Side-chain recognition between a minibinder and bacterial PurS

The starting design was an 83-residue helical minibinder, modelled against PurS, a subunit of bacterial phosphoribosylformylglycinamidine synthase.

Target sequence: MAIARVIVELKPGVLDPQGEAIKNSLHALGYEEVKKVRVGKFITLEVEGNDLKEIEERVKEMADKLLANVVIEKFTVQVEG

Starting binder sequence: GPSSMSANDILKKIVSLVEEGKFDEVRDFLIEVVEEVDSVPILKIIADNFKDYIPLLPEEDKDKAYALYKEFARMIDEKRASQ

Computed backbone of the complex, before any changes:
Amino acid sequence: MAIARVIVELKPGVLDPQGEAIKNSLHALGYEEVKKVRVGKFITLEVEGNDLKEIEERVKEMADKLLANVVIEKFTVQVEG
Amino acid sequence: GPSSMSANDILKKIVSLVEEGKFDEVRDFLIEVVEEVDSVPILKIIADNFKDYIPLLPEEDKDKAYALYKEFARMIDEKRASQ
Repeated sequence: MAIARVIVELKPGVLDPQGEAIKNSLHALGYEEVKKVRVGKFITLEVEGNDLKEIEERVKEMADKLLANVVIEKFTVQVEG
Repeated sequence: GPSSMSANDILKKIVSLVEEGKFDEVRDFLIEVVEEVDSVPILKIIADNFKDYIPLLPEEDKDKAYALYKEFARMIDEKRASQ
């Protein structure tokens, strides 16, 4: 059994209205030092198997097929046994 | 067909057709996708991801793309209600 972590982020240059809204709210609360907010997804999977390299390849495939919106997002995968 | 495609394969095809200005073909493909993809959660992911892409389109295409998204969303809701 392994734990795979997929970090999904918007590609550079893609607008993030949620990030802008959060930034504006933080400014209203007094945190004016915040210059940029980018919201992403952090997906954790429990995956059967013990070959971490094979599991990493499979999870990258899952992300490329479903977990990320590949037209506007990029992702990274980390696997721990 | 769509039943053999991943969610992102379907999304990439939708985006490709939209960028080529083939909006009638997009509509036909969306009908086929709703018919052939059984999972409503997967259909919703595709629809939401397509909607999130629309702001990247040229201004003249945004209204047509959004109209297609709304039609797709209605077909997905109808499929959900029939389950």

The binder sat with its first and third helices against the end of a target helix and the loop following it. Binder N8 hydrogen-bonded to the backbone of target D64, K65 and A68, while nearby S6 met K65, K12 met V70 and L11 met V71. From the third helix, I45, N49, Y53 and L56 rested against target L66, N69, V71 and I72, respectively.

All structures and binding effects described here were computed, and none was measured. Each step made substitutions in the binder and was compared with the baseline, the best design up to that point.

Step 1. A7->E with N49->H was predicted to be very harmful. Binder A7 had grazed target K65 and L66, and N49 had lain against N69 with a backbone hydrogen bond. The variant could not be placed reliably, leaving its contacts unknown, and the starting design remained the baseline.

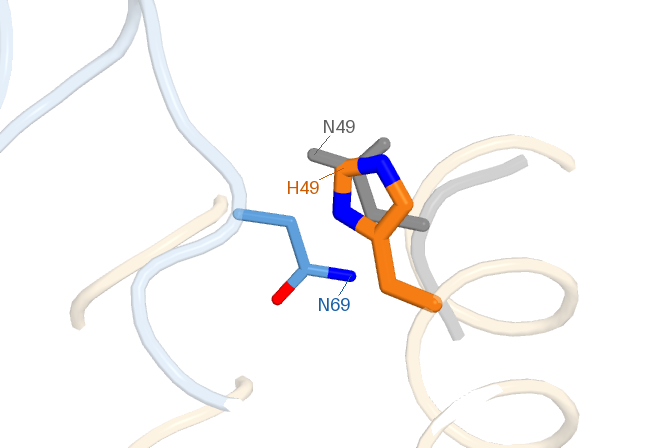
N49->H beside target N69, with the old side chain gray, the new one orange and target residues blue. Each close-up shows one of several predicted models, with close polar atoms joined by dashes; the text counts only contacts that most of the models share.

Step 2. Together, S6->P, I45->S and L56->E were predicted to be severely damaging, and were discarded. The original residues had touched target K65, L66 and I72, respectively. Putting polar groups opposite the latter two hydrophobic side chains may explain why no dependable complex emerged.

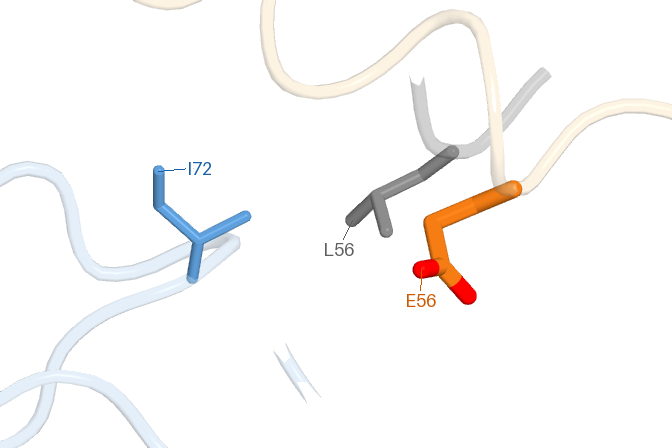
L56->E next to target I72.

Step 3. N8->Q, K12->E and D52->W were predicted to do great harm, leaving the binding mode unresolved. Glutamine retains an amide but holds it farther out, perhaps too far for the backbone bonds of binder N8. The charge reversal beside target V70 and the added bulk near N69 and I72 could also have contributed.

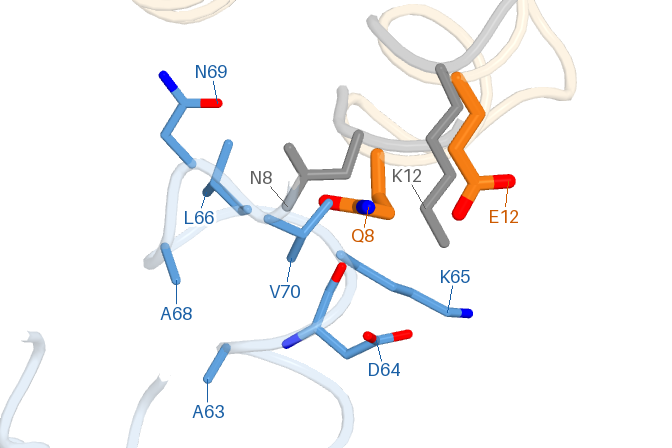
N8->Q and K12->E overlaid on the baseline pose, near target D64, K65, A68 and V70.

Step 4. N49->F, D52->E and L56->S were predicted to be helpful and formed the new baseline. Binder F49 kept the backbone bond to target N69 and extended its packing to L66 and A68, suitable partners for a nonpolar ring. The longer E52 hydrogen-bonded to N69, although it approached the like-charged target E73, while S56 gave up the contact with I72. Elsewhere, binder N8 gained a bond to the V70 backbone and K12 loosened from V70. The ring's wider coverage plausibly helped, but its share was not isolated.

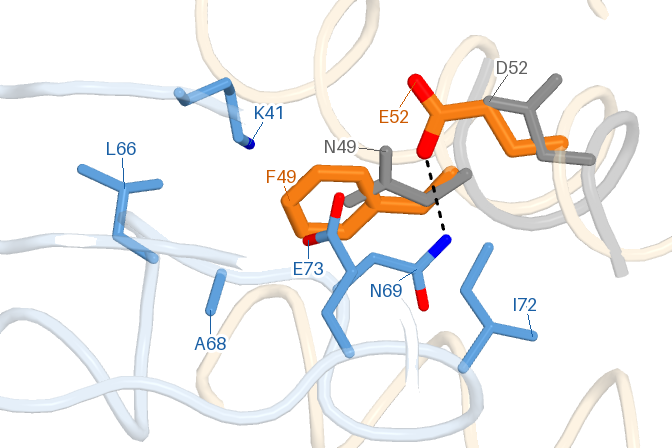
N49->F and D52->E among target L66, A68, N69, I72 and E73.

Step 5. The pair K12->R and F49->L was predicted to be highly damaging and gave no trustworthy model of the complex. Binder K12 had only brushed target V70 and V71. Leucine, though hydrophobic, may have lacked the flat face that F49 spread over L66, A68 and N69.

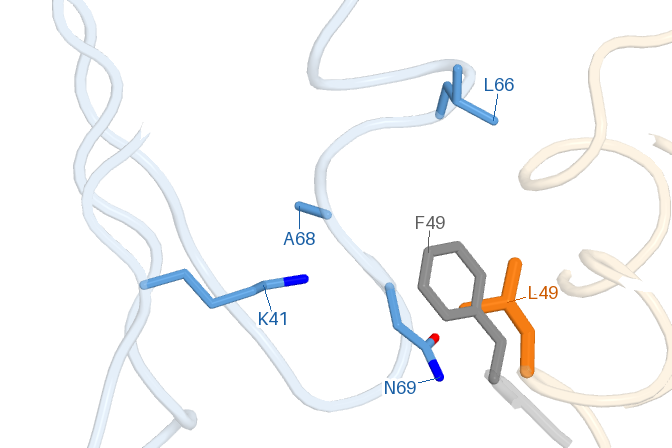
F49->L beside target K41, L66, A68 and N69.

Step 6. N8->K, F49->Y and E52->M were predicted to be strongly harmful, with no secure placement. Lysine cannot reproduce the short amide of binder N8, and methionine cannot replace the hydrogen bond from E52 to target N69. Any effect of the hydroxyl added to the ring was obscured.

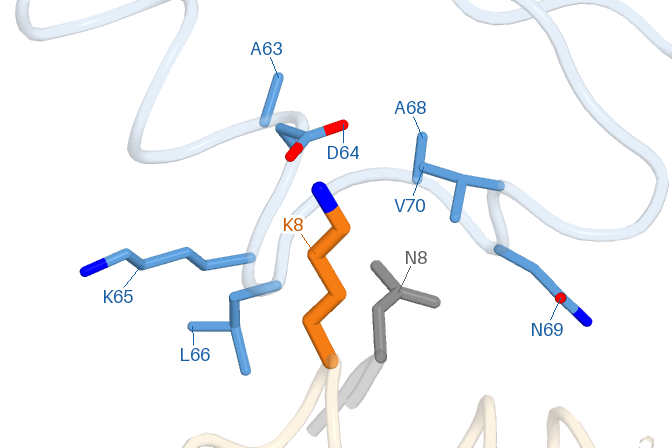
N8->K overlaid on the baseline pose, facing target residues A63 to L66 and A68 to V70.

Step 7. N8->L with E52->M was also predicted to be very damaging, and the fit remained undefined. Leucine is close to asparagine in size, but its side chain cannot hydrogen-bond to the backbone of target D64, A68 or V70. Both substitutions removed polar groups that had been engaged with the target.

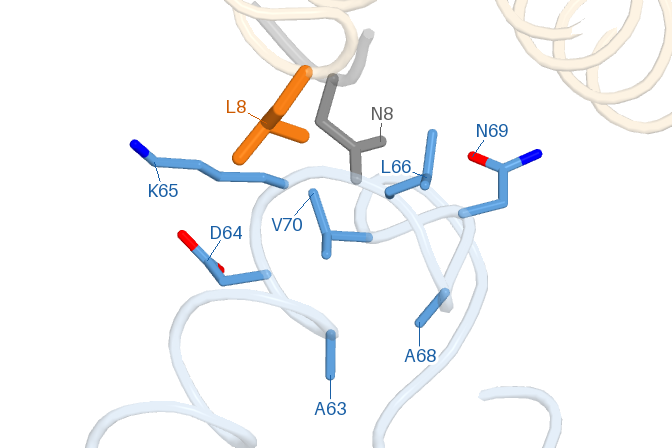
N8->L superimposed on the baseline pose, near target D64, K65, A68 and V70.

Step 8. For N8->H, K12->Y and P55->L, the predicted harm was large. No reliable arrangement was found. Histidine can donate a hydrogen bond, but its ring probably fitted the target backbone less well than the amide. Tyrosine added bulk beside target V70 and V71, and leucine replaced a proline resting on target L15 and P17.

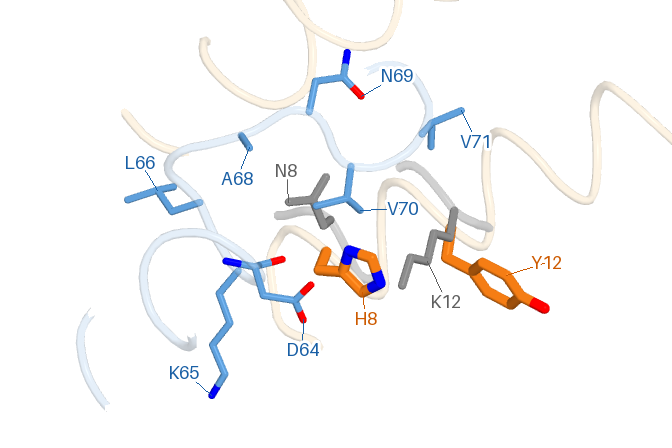
N8->H and K12->Y overlaid on the baseline pose, near target D64, A68, V70 and V71.

Step 9. N8->D and K12->V were predicted to be severely harmful, leaving the binder's position uncertain. Aspartate has nearly the shape of asparagine but normally donates no side-chain hydrogen bond, and would present a negative charge to target backbone carbonyls. This seems a likelier cause than changing the marginal contact of binder K12.

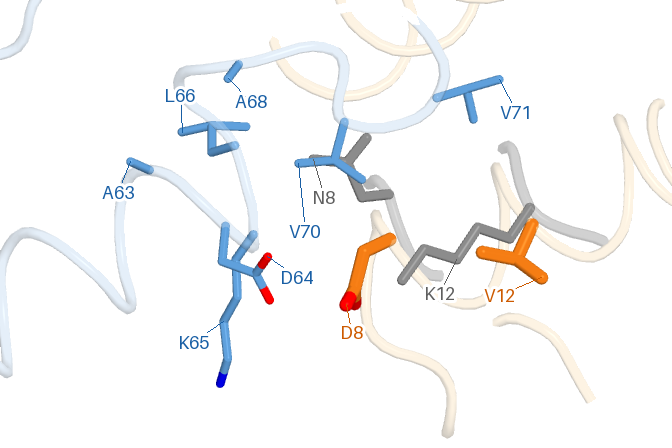
N8->D and K12->V superimposed on the baseline pose, beside target D64, A68, V70 and V71.

Step 10. The combination of S6->K, K12->F and E52->D was predicted to be highly damaging and yielded no credible complex. Lysine would bring like charge near target K65, phenylalanine would add bulk by V70 and V71, and the shorter aspartate might not reach N69. Their effects could not be separated.

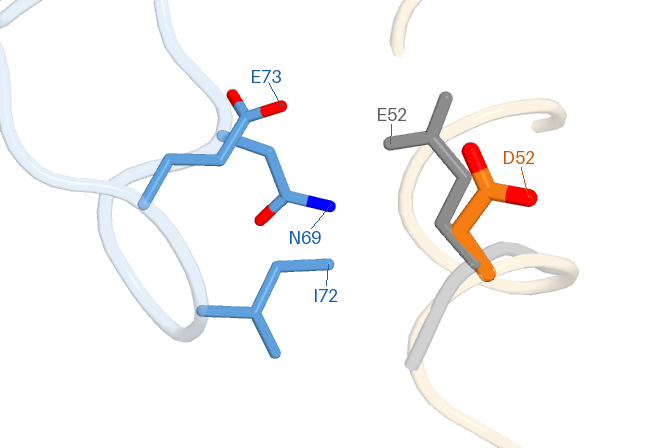
E52->D overlaid on the baseline pose, near target N69, I72 and E73.

Step 11. F49->W, E52->D and R80->E were predicted to be very harmful, and no placement was convincing. Tryptophan may have been too broad for the surface at target L66, A68 and N69. The shortened acid again put the bond to N69 at risk, whereas binder R80 had made no lasting target contact.

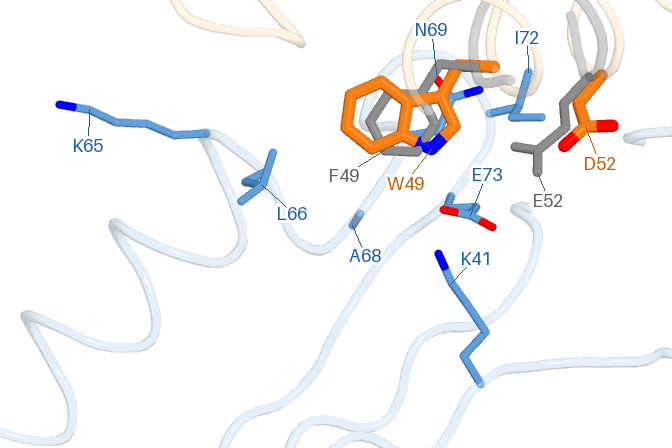
F49->W and E52->D near target L66, A68, N69 and E73.

Step 12. V15->W with F49->I was predicted to be greatly damaging, leaving the interface unresolved. Binder V15 had nestled against target V71, where tryptophan might be crowded. Isoleucine, like leucine earlier, offered no ring to cover target L66 and A68.

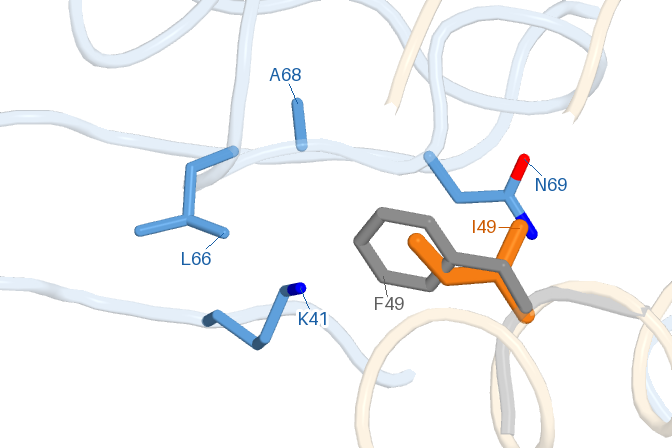
F49->I superimposed on the baseline pose, beside target K41, L66, A68 and N69.

Step 13. A7->P, D9->E and E52->D were predicted to be advantageous and were carried forward. Proline, lacking a backbone NH, gave up the main-chain bond from binder A7 to target K65, but lay against L66, and binder N8 gained a bond to the K65 backbone. Position 9 stayed clear of the target. D52 lost the bond to N69 but also withdrew from target E73, possibly easing repulsion. Aspartate alone was therefore unlikely to explain steps 10 and 11.

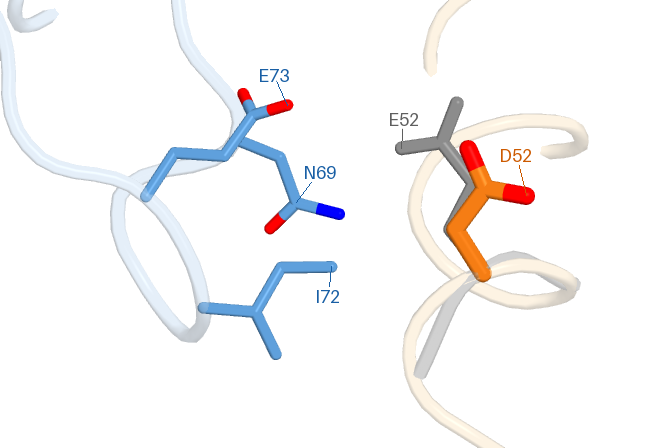
E52->D beside target N69, I72 and E73.

Step 14. N8->W, K12->W and D52->Y were predicted to be extremely harmful, with no dependable binding mode. The large rings replaced the amide bonded to target D64, K65, A68 and V70, and residues that had only skimmed the loop. Crowding and lost hydrogen bonds were both plausible causes.

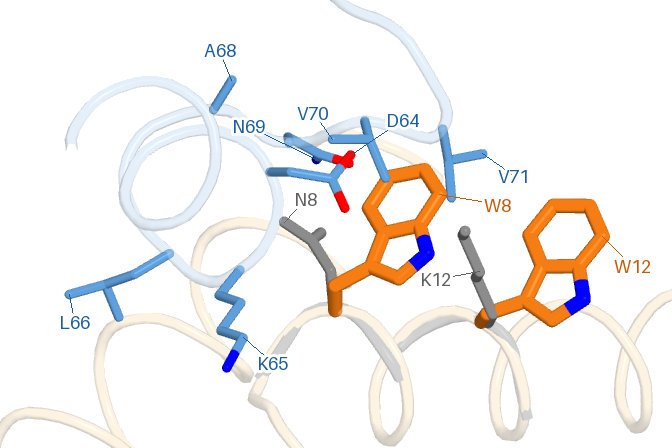
N8->W and K12->W overlaid on the baseline pose, near target D64, K65, A68, V70 and V71.

Step 15. F49->Y and L68->F were predicted to be helpful, and the baseline took both. Binder Y49 kept its contacts with target A68 and N69 and added hydrogen bonds to the backbone of L66 and L67, presumably through its hydroxyl. Binder Y53 gained contact with I72, while N8 lost its bond to V70. Binder position 68 stayed off the interface, making tyrosine the likelier contributor and suggesting that its companions caused the harm in step 6.

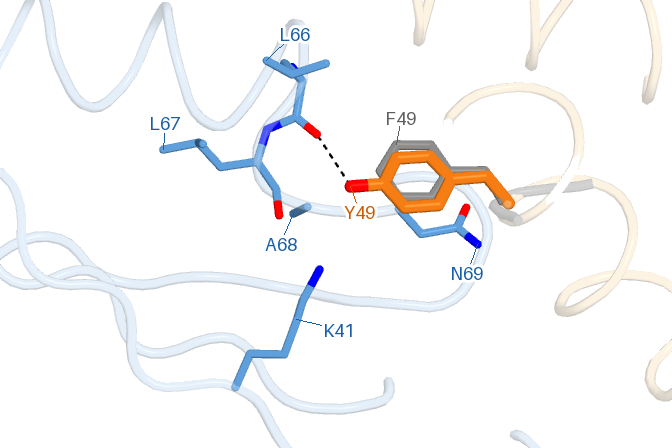
F49->Y among target K41, L66, L67, A68 and N69.

Step 16. V15->I with I45->F was predicted to be strongly damaging and was not retained. The new side chains still met target V71 and L66, respectively, but binder Y49 lost its bond to the L67 backbone. The added bulk may have shifted the tyrosine, although these contacts hardly explained so large a decline.

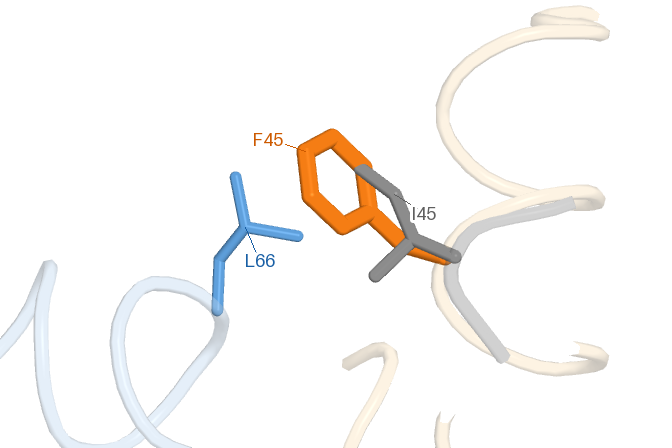
I45->F against target L66.

Step 17. V15->L, I45->Q and D52->F were predicted to be very harmful, and the complex could not be modelled with assurance. Leucine enlarged the side chain facing target V71, glutamine set a polar group against L66, and phenylalanine added bulk near N69 and I72. Any of these could have upset the fit.

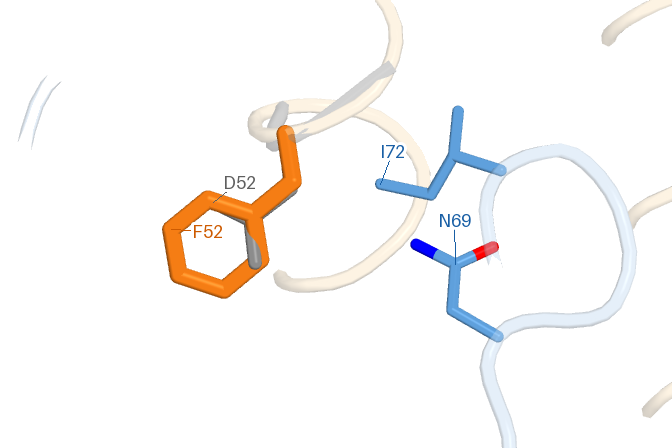
D52->F overlaid on the baseline pose, near target N69 and I72.

Step 18. K12->V with Y49->P was predicted to be severely damaging and left no clear placement. Proline removed both the ring and the hydroxyl that had engaged target L66 through N69, and may have distorted the binder's third helix. Binder K12 had made only glancing contact with V70 and V71.

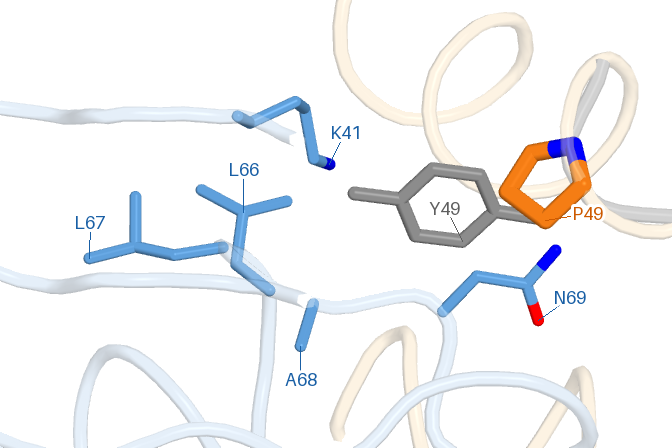
Y49->P superimposed on the baseline pose, beside target L66, L67, A68 and N69.

Step 19. N8->F, K12->R and I45->V were predicted to be highly harmful, again without a reliable complex. Phenylalanine could not supply the amide's bonds to target D64, K65 and A68. The milder changes, a bulkier cation near V70 and a shorter side chain at L66, could not be judged separately.

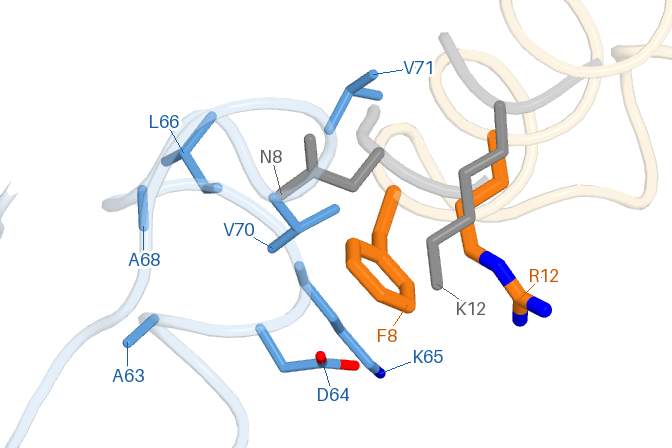
N8->F and K12->R overlaid on the baseline pose, near target D64, K65, A68, V70 and V71.

The best design came from step 15 and was predicted to bind far better than the start, with a confidently modelled interface. Its net substitutions were A7->P, D9->E, N49->Y, L56->S and L68->F, position 52 having returned to aspartate.

Final binder sequence: GPSSMSPNEILKKIVSLVEEGKFDEVRDFLIEVVEEVDSVPILKIIADYFKDYIPSLPEEDKDKAYAFYKEFARMIDEKRASQ

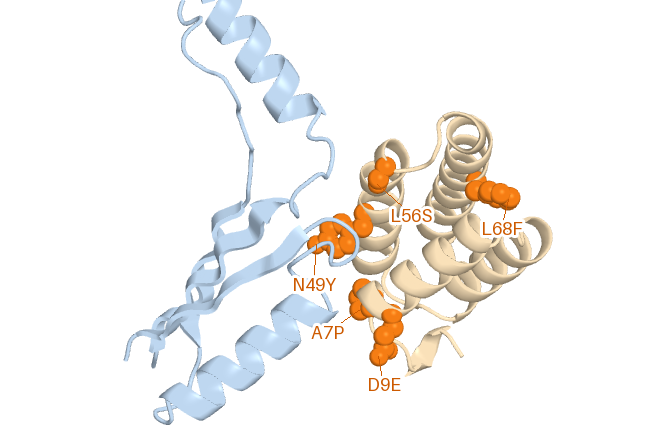
The final complex, with the target pale blue, the binder pale orange and side chains that differ from the start as orange spheres.

Against this target, the predictions favored hydrogen bonds to the exposed backbone of D64 through A68, surrounded by closely fitted hydrophobic contacts. In the binder, this meant a short donor amide at N8 and a six-membered aromatic ring at position 49, preferably tyrosine. Binder P7 and I45 covered target L66, L11 and V15 covered V71, and Y53 spanned V71 and I72. Position 52 accommodated either acid near target N69.

The predictions disfavored variants that replaced binder N8, K12 or I45, enlarged V15, put bulky hydrophobic residues at 52, or placed aliphatic residues, histidine or tryptophan at 49. Because substitutions always came in groups, these warnings were inferences, especially for the lightly engaged K12. The most consistent preference was to keep the asparagine and the aromatic ring against the target loop without crowding either.